Side-chain substitutions in a minibinder against a winged helix-turn-helix regulator

The target is a winged helix-turn-helix transcriptional regulator from Verrucomicrobiaceae.

Target sequence: MSSSSRPCPALIARQASVFKALAHPGRMAMVHALADGPLPATQLATIAGCTPPTASRHLAVLRVAGVLRDERRGQQVFYHLSYPCVLSFAECIEHTEPDHQSSTPCCA

Starting binder sequence: SSWMEALRELLRERPEELRKAKEAVEGLSEEEKEDKIFEFAKELASELAKRGVNVDPEDVMAFLIIEYFD

Folding the sequences together gives this model.
């Protein structure tokens, strides 16, 4: 792998947009909840501890950034992670603590 | 999918409105900031509709948060 290879500005901007969408505890909590499969907006609102209108706005931010997609199932809309690698990146942060907490795993 | 480009163009035409919207959210909590951005998003969605571009204000708000606000 060449270390001189660099992503183009458009890719960098898209990556920054994804991280902006993830930069909220409520939205990050929704992403973690989706690790085990799709969930409806009502459960995601409960998990994030926010009102239904606020949850709708959070889900819109995640969807517009491409972090999740929606799927209609009858009268409900279910949300799926579009980027499962977001969880892998979060796991990397979990395992690479500044203090190296190698003996204390976090959940999942 | 051209609503994002139409929105960028609309905002390029209205730099003072964008600047005022950014100033209006300074010092607010995240919830208050998002409420203010949503009100601006509704105005922009209305302007886009006049140009034949139909997009939900929540999607406009999400795009603003991602592309234009911290």
């Amino acid at each position: 792998m060449s270390s001189s290879s660099r992503p183009c500005p458009a890719l960098i901007a898209r990556q920054a947009s994804v991280f902006k969408a993830l930069a909220h505890p409520g939205r990050m909590a929704m992403v973690h909840a989706l690790a085990d499969g799709p969930l409806p907006a009502t459960q995601l609102a409960t998990i994030a501890g926010c009102t239904p209108p606020t949850a709708s706005r959070h889900l819109a931010v995640l969807r517009v950034a491409g972090v999740l997609r929606d799927e209609r199932r009858g009268q409900q809309v279910f949300y799926h992670l579009s980027y499962p690698c977001v969880l892998s990146f979060a796991e990397c942060i979990e395992h690479t603590e500044p203090d190296h907490q190698s003996s204390t795993p976090c959940c999942a | 999918s051209s609503w994002m480009e139409a929105l960028r163009e609309l905002l390029r035409e209205r730099p003072e409105e964008l600047r005022k919207a950014k100033e209006a959210v300074e010092g607010l909590s995240e919830e208050e900031k998002e409420d203010k951005i949503f009100e601006f998003a509704k105005e922009l969605a209305s302007e886009l509709a006049k140009r034949g571009v139909n997009v939900d204000p929540e999607d406009v708000m999400a795009f603003l948060i991602i592309e234009y606000f911290d």

All structures and binding outcomes described here are computed predictions, not measurements.

1. The first mutant of the binder combines Asp35→Gln in helix 3 with Ile66→Glu in helix 4, and predicted affinity falls. Asp35 forms a salt bridge with target Arg57, which the neutral Gln35 only grazes. Ile66 lies against target Ser17, Val61, Val64 and Ala65 and makes a backbone hydrogen bond to Lys20; Glu66 keeps only the Ser17 contact. Binder Glu58 also loses its hydrogen bond to target Ser56. Either the missing ion pair or a charge beside nonpolar residues could be responsible. The starting design remains the running best.

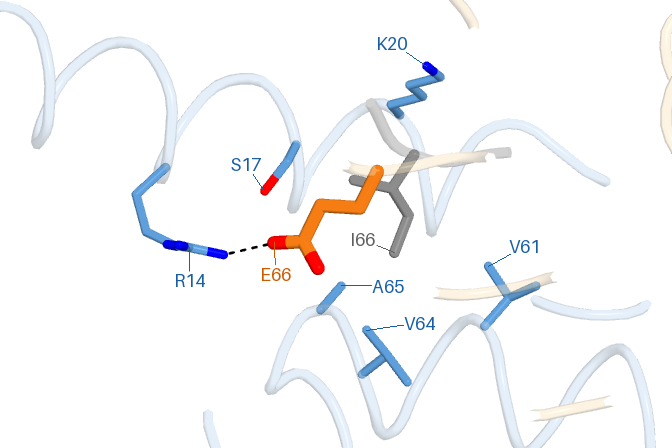
Ile66→Glu, with the old side chain in gray, the new one in orange, and target residues including Ser17, Lys20, Val61 and Val64 in blue. These views use one predicted model apiece and draw its polar contacts as dashes; the text goes by what most predictions agree on, which may be fewer bonds.

2. Met4→Ala, in helix 1, leaves predicted affinity about the same. The methionine only brushes target Val64 and the alanine makes no lasting contact, so the long side chain seems to contribute little. The substitution is not kept.

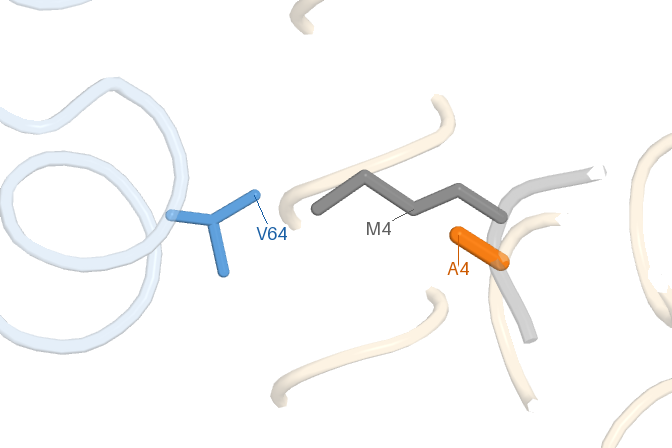
Met4→Ala beside target Val64.

3. With Met4→Ile and Ile66→Asp together, predicted affinity falls. Ile4 gives up the faint contact with target Val64. Asp66 hydrogen-bonds to target Ser17 but leaves Lys20, Val61, Val64 and Ala65, and the hydrogen bond from binder Glu58 to target Ser56 disappears. Since position 4 tolerates alanine, the likelier cause is the short, charged Asp66, which is poorly suited to covering a nonpolar patch.

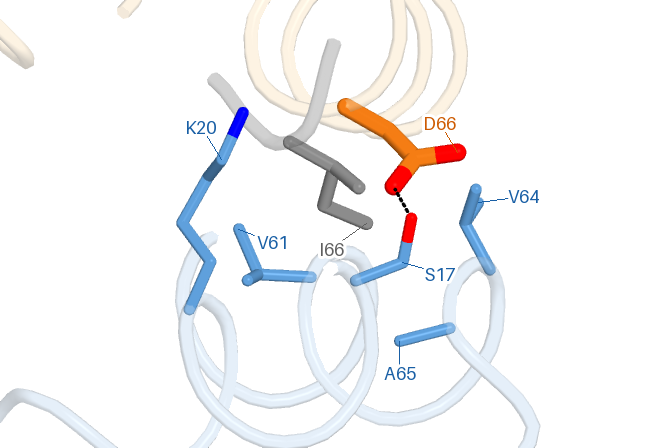
Ile66→Asp with target Ser17, Lys20, Val61, Val64 and Ala65.

4. Pairing Glu34→Lys in helix 3 with Ile65→Met in helix 4 makes predicted affinity fall. Glu34 forms a salt bridge with target Arg27, whereas Lys34 merely skims Arg57. Ile65 has slight contact with target Lys20 and Val61; Met65 makes a backbone hydrogen bond to Lys20, and binder Met4 settles against target Val64. Reversing a charge near the target's arginines probably costs more than these additions return.

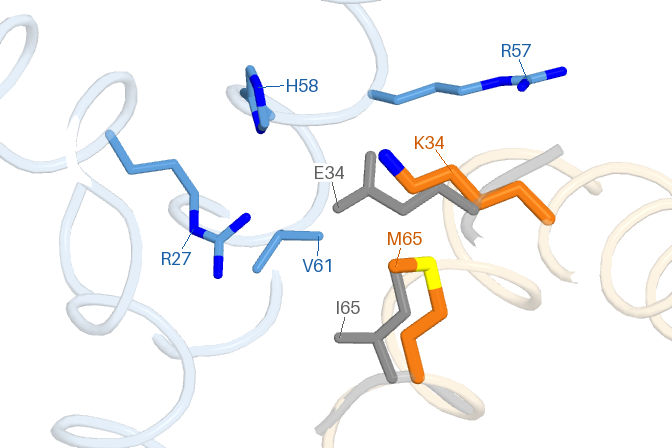
Glu34→Lys and Ile65→Met with target Arg27, Arg57, His58 and Val61.

5. This mutant carries Phe38→Asp in helix 3 and Glu58→Phe in helix 4, and its predicted affinity falls. Phe38 rests against target Arg57, and Asp38 replaces that contact with a salt bridge. Phe58 also lies against Arg57, giving up the glutamate's packing and hydrogen bond with target Ser56. A new ion pair is therefore no guarantee of improvement, perhaps because both charges must shed water to form it, though the two substitutions cannot be judged separately.

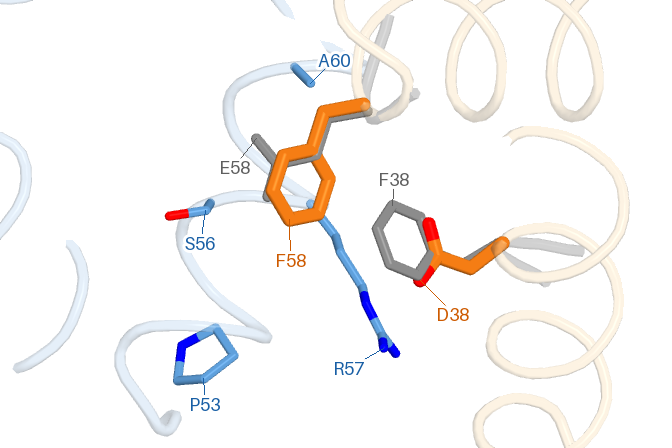
Glu58→Phe and Phe38→Asp with target Pro53, Ser56, Arg57 and Ala60.

6. After Ser2→Gly, near the start of helix 1, predicted affinity is essentially unchanged. Neither residue has a persistent contact with the target, which is consistent with the result. Ser2 stays in the running best.

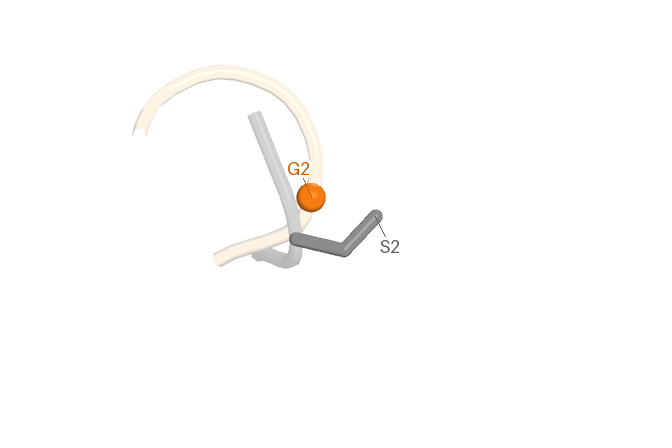
Ser2→Gly, with no target residue near enough to be drawn.

7. When Phe38→Leu is joined by Ala62→Met in helix 4, predicted affinity falls sharply. In the running best, Phe38 lies along target Arg57, and the methyl group of Ala62 sits against target Ala60, Val61 and Val64. The mutant cannot be placed reliably on the target, so its contacts are unknown. Methionine may be too long for the alanine's space, and losing the aromatic ring may add to the cost.

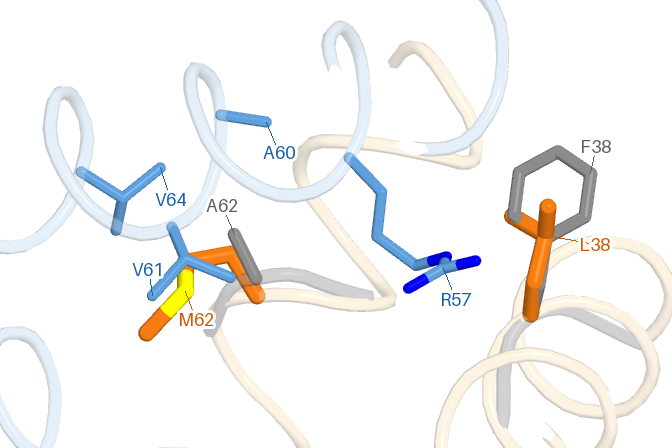
Ala62→Met and Phe38→Leu with target Arg57, Ala60, Val61 and Val64.

8. Ile66→Trp is made alone, and predicted affinity falls. Isoleucine fits among target Ser17, Val61, Val64 and Ala65, but no dependable arrangement of the complex emerges with tryptophan. Nonpolar character appears insufficient here, and the broad, rigid indole may be too large for the site.

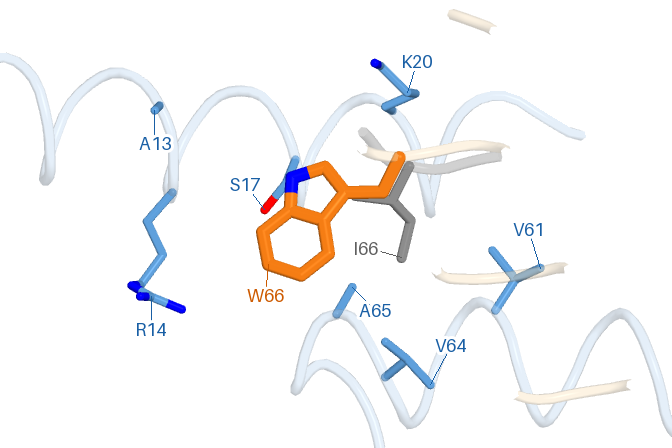
Ile66→Trp among target residues including Ser17, Lys20, Val61, Val64 and Ala65.

9. For the combination of Glu34→Leu and Ile66→Tyr, predicted affinity falls. Leu34 touches target His58 in place of the salt bridge to Arg27. Tyr66 leaves target Ser17, lies against Lys20, Val64 and Ala65, and hydrogen-bonds to the backbone of Val61, while binder Ala62 loses contact with target Ala60. The lost ion pair could explain the outcome, as could a ring that disturbs the seating of helix 4.

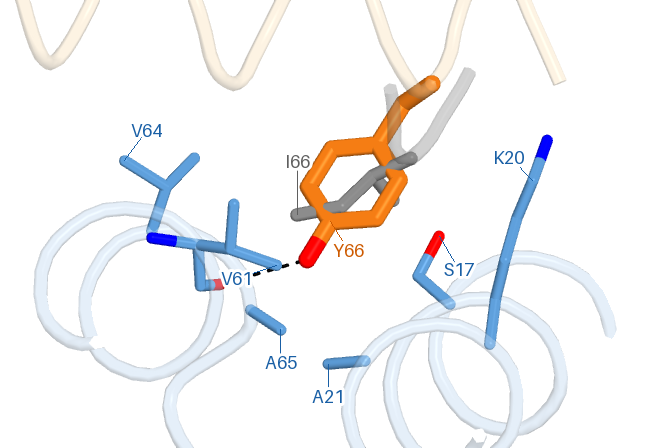
Ile66→Tyr with target Ser17, Lys20, Ala21, Val61, Val64 and Ala65.

10. Glu58→Arg comes with Phe69→Ala in the binder's terminal loop, and predicted affinity falls. Arg58 lies against target Ser56 and Arg57 without the glutamate's hydrogen bond to Ser56. Phe69 makes a backbone hydrogen bond to target Lys20, which Ala69 scarcely reaches. A positive charge next to Arg57 and a less well anchored loop are both plausible penalties.

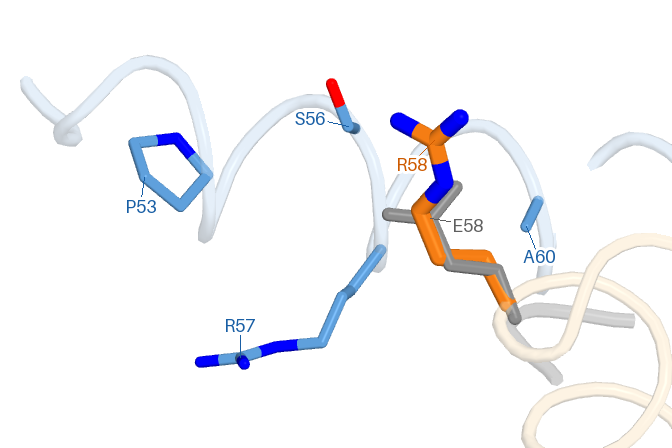
Glu58→Arg with target Pro53, Ser56, Arg57 and Ala60.

11. With Glu30→Gln, in helix 3, predicted affinity rises. Glu30 has no lasting target contact, and Gln30 only brushes target His24. Its binder neighbour Glu31, however, gains a hydrogen bond to His24, while Glu58 loses the one to target Ser56. Removing a charge from this acidic stretch of helix may help it settle beside the histidine, so the benefit looks largely indirect. This mutant becomes the running best.

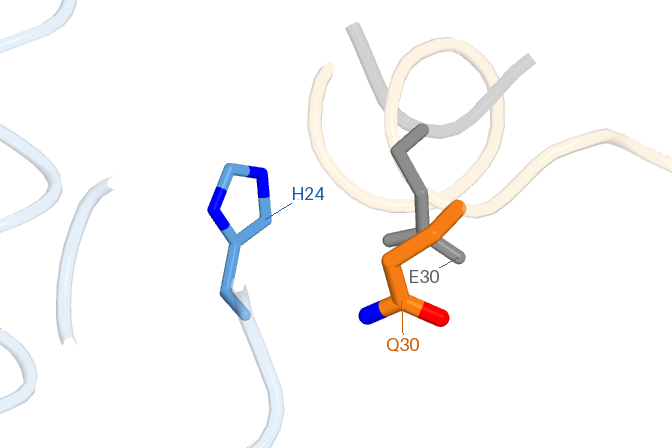
Glu30→Gln beside target His24.

12. The loop substitution Phe69→Val makes predicted affinity fall. The backbone hydrogen bond to target Lys20 survives, and the differences lie elsewhere. Binder Glu58 trades packing against target Arg57 for a hydrogen bond to Ser56, and binder Asp59 and Ile66 gain contact with target Val64 and Val61, respectively. Meanwhile, binder Glu31 loses its hydrogen bond to target His24, and Glu34 its salt bridge to target Arg27. The phenylalanine may help hold the binder in an orientation that keeps helix 3 engaged.

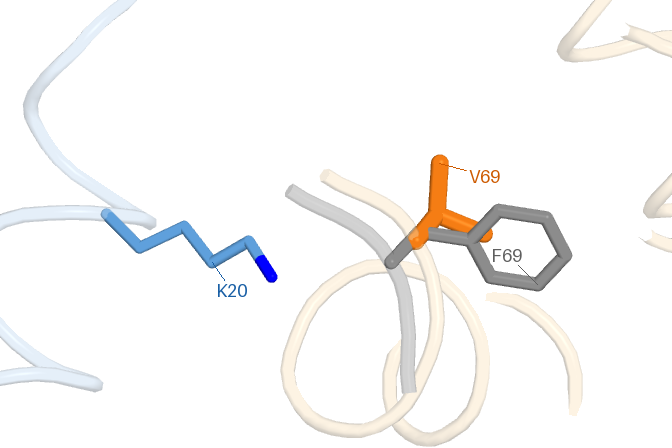
Phe69→Val beside target Lys20.

13. Ala62→Val is made alone, and predicted affinity falls steeply. The alanine nestles against target Ala60, Val61 and Val64, whereas the valine mutant yields no trustworthy bound structure. So large an effect from a modest increase in size suggests that the helices meet too closely here to admit a branched side chain.

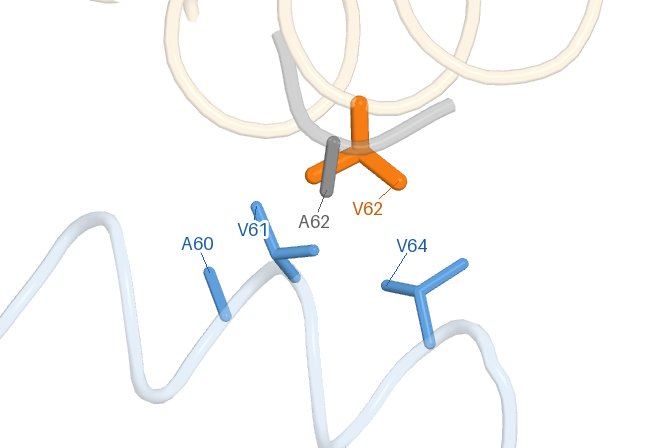
Ala62→Val with target Ala60, Val61 and Val64.

14. When Ile66→Leu is combined with Asp70→Pro at the binder's C-terminus, predicted affinity rises. Leu66 keeps target Val64 and Ala65, exchanges Ser17 for Ala21, and lies against Lys20, whose backbone hydrogen bond now comes from binder Ile65 instead of position 66. Pro70 grazes Lys20, where Asp70 has no stable contact. Farther away, binder Gln30 now rests on target His24 and hydrogen-bonds to the backbone of Ala23. Leucine's different branching may suit the patch better, but proline's stiffening of the tail could also matter. Both enter the running best.

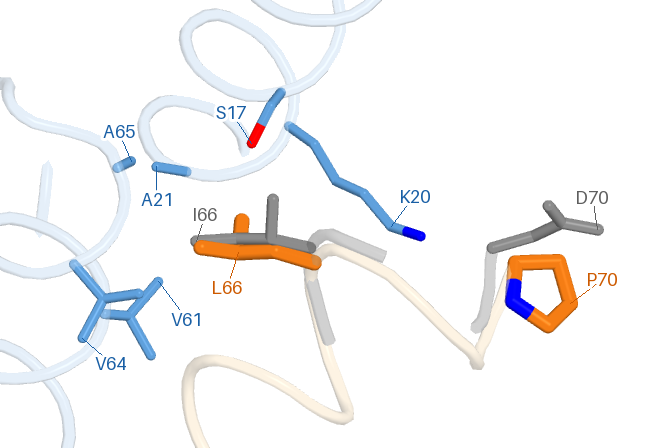
Ile66→Leu and Asp70→Pro with target Ser17, Lys20, Ala21, Val61, Val64 and Ala65.

15. Gln30→Arg is paired with Asp59→Glu in helix 4, and predicted affinity falls. Arg30 stays against target His24 but lacks the glutamine's hydrogen bond to the Ala23 backbone. Glu59 preserves the aspartate's salt bridge with target Arg63. The lost hydrogen bond is the visible cost, although the longer, more flexible side chain at position 59 may contribute.

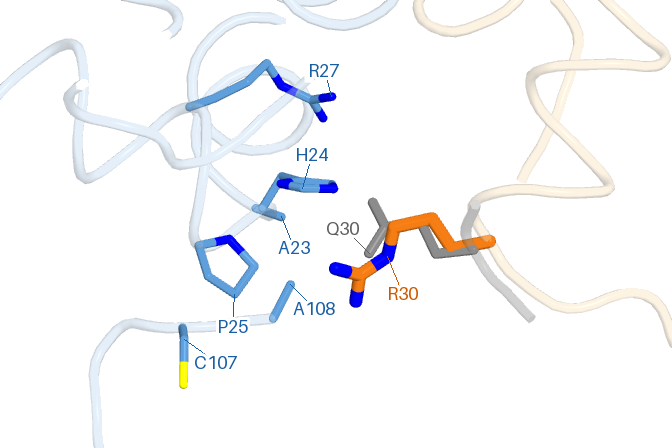
Gln30→Arg with target residues including Ala23, His24, Pro25 and Arg27.

16. With Glu31→Asp in helix 3 and Asp59→Thr in helix 4, predicted affinity rises. Asp31 keeps the hydrogen bond to target His24, and Thr59 replaces the salt bridge to target Arg63 with a hydrogen bond. These contacts do not by themselves explain the gain. The shorter Asp31 may sacrifice less freedom on binding, but neither substitution is tested alone. Both are carried into the running best.

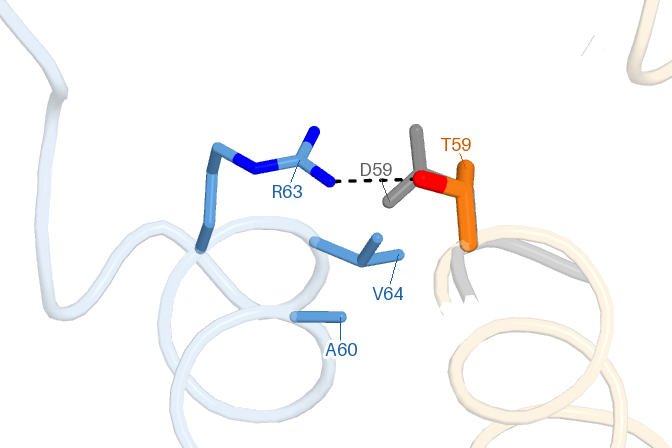
Asp59→Thr with target Ala60, Arg63 and Val64.

17. Ala62→Trp brings a large fall in predicted affinity. The indole leaves target Ala60, retains Val61 and Val64, and spreads onto Lys20, Ala21 and Ala65, the surface used by binder Leu66. That leucine loses target Ala21 and Val64 and shifts to Ser17, while binder Thr59 loses its hydrogen bond to target Arg63. Tryptophan seems to win its broader contact by displacing well-seated neighbours.

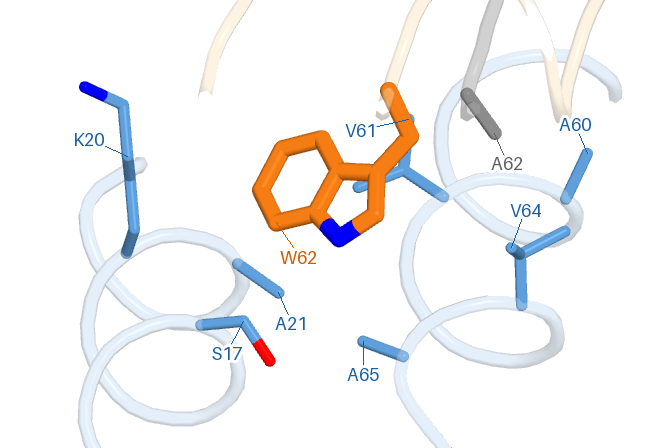
Ala62→Trp with target residues including Lys20, Ala21, Ala60, Val61, Val64 and Ala65.

18. In the mutant with Asp31→Gln and, in helix 4, Met61→Gln, predicted affinity falls. Gln31 still hydrogen-bonds to target His24, and Gln61, like the methionine, lies against target Arg57, so the contacts offer no clear cause. An acid may be the better partner for the histidine, or methionine the better cover for the arginine's aliphatic stem.

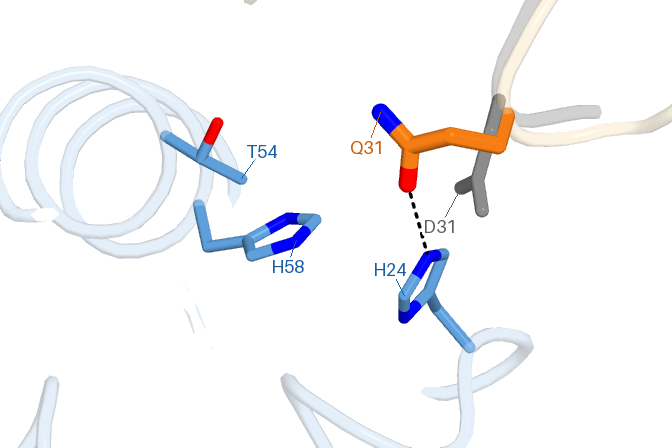
Asp31→Gln with target His24, Thr54 and His58.

19. With Glu34→Gln alone, predicted affinity falls. The salt bridge to target Arg27 becomes a hydrogen bond from a neutral amide. Because the two side chains are nearly the same shape, the result points to the negative charge itself, in agreement with the mutants carrying lysine or leucine here. Glu34 is retained.

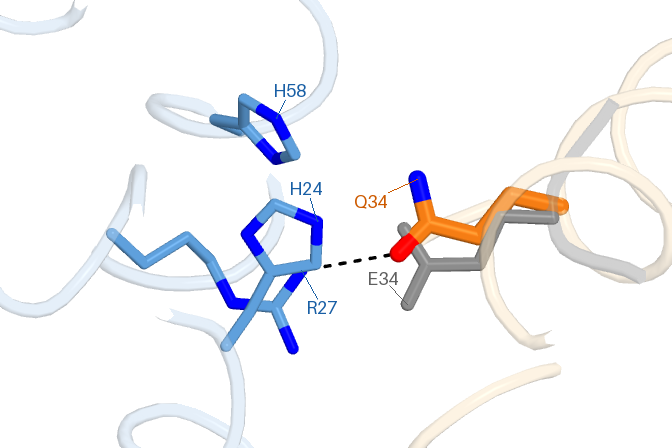
Glu34→Gln with target His24, Arg27 and His58.

The best design overall is mutant 16, which carries Glu30→Gln, Glu31→Asp, Asp59→Thr, Ile66→Leu and Asp70→Pro. Its predicted affinity is far above that of the starting design, and its interface is modelled with confidence.

Final binder sequence: SSWMEALRELLRERPEELRKAKEAVEGLSQDEKEDKIFEFAKELASELAKRGVNVDPETVMAFLILEYFP

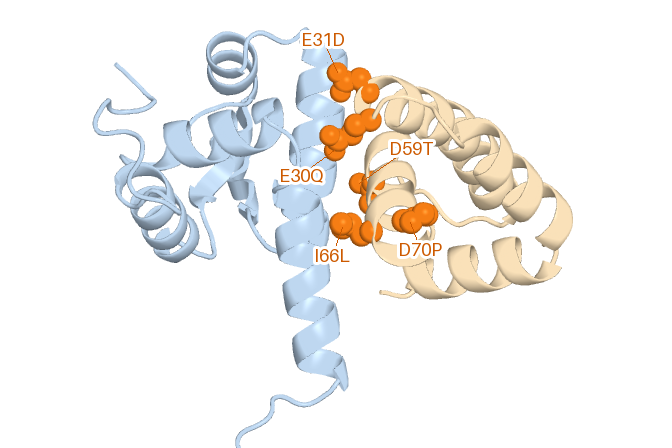
The whole final complex, with the target in pale blue, the binder in pale orange, and side chains that differ from the start as orange spheres.

Against this target, the predictions favor a closely fitted nonpolar face on binder helix 4. Position 62 should stay small, with alanine against target Ala60, Val61 and Val64; every mutant with a larger residue there shows a steep fall in predicted affinity. Position 66 is best served by a medium aliphatic side chain, with leucine covering target Lys20, Ala21, Val64 and Ala65 in the best design. Mutants with acids or aromatic rings there fare worse, although only tryptophan is tested alone. Nearby, binder Ile65 and Phe69 make backbone hydrogen bonds to target Lys20, and phenylalanine is preferred to the smaller residues tried at 69.

On helix 3, the predictions favor polar and acidic partners for the target's histidine and arginines. The clearest case is the negative charge of Glu34 opposite target Arg27, which should be neither neutralized nor reversed. Binder Gln30 and Asp31 engage target His24, and Gln30 also reaches the backbone of Ala23. Target Arg57 is met by the charge of binder Asp35 and the packing of Phe38, joined by Glu58 and Met61 from helix 4, an arrangement worth keeping although its members are changed only in double mutants. More negative charge is not favored everywhere: neutral glutamine improves on glutamate at 30, and the best design meets target Arg63 with a hydrogen bond from Thr59.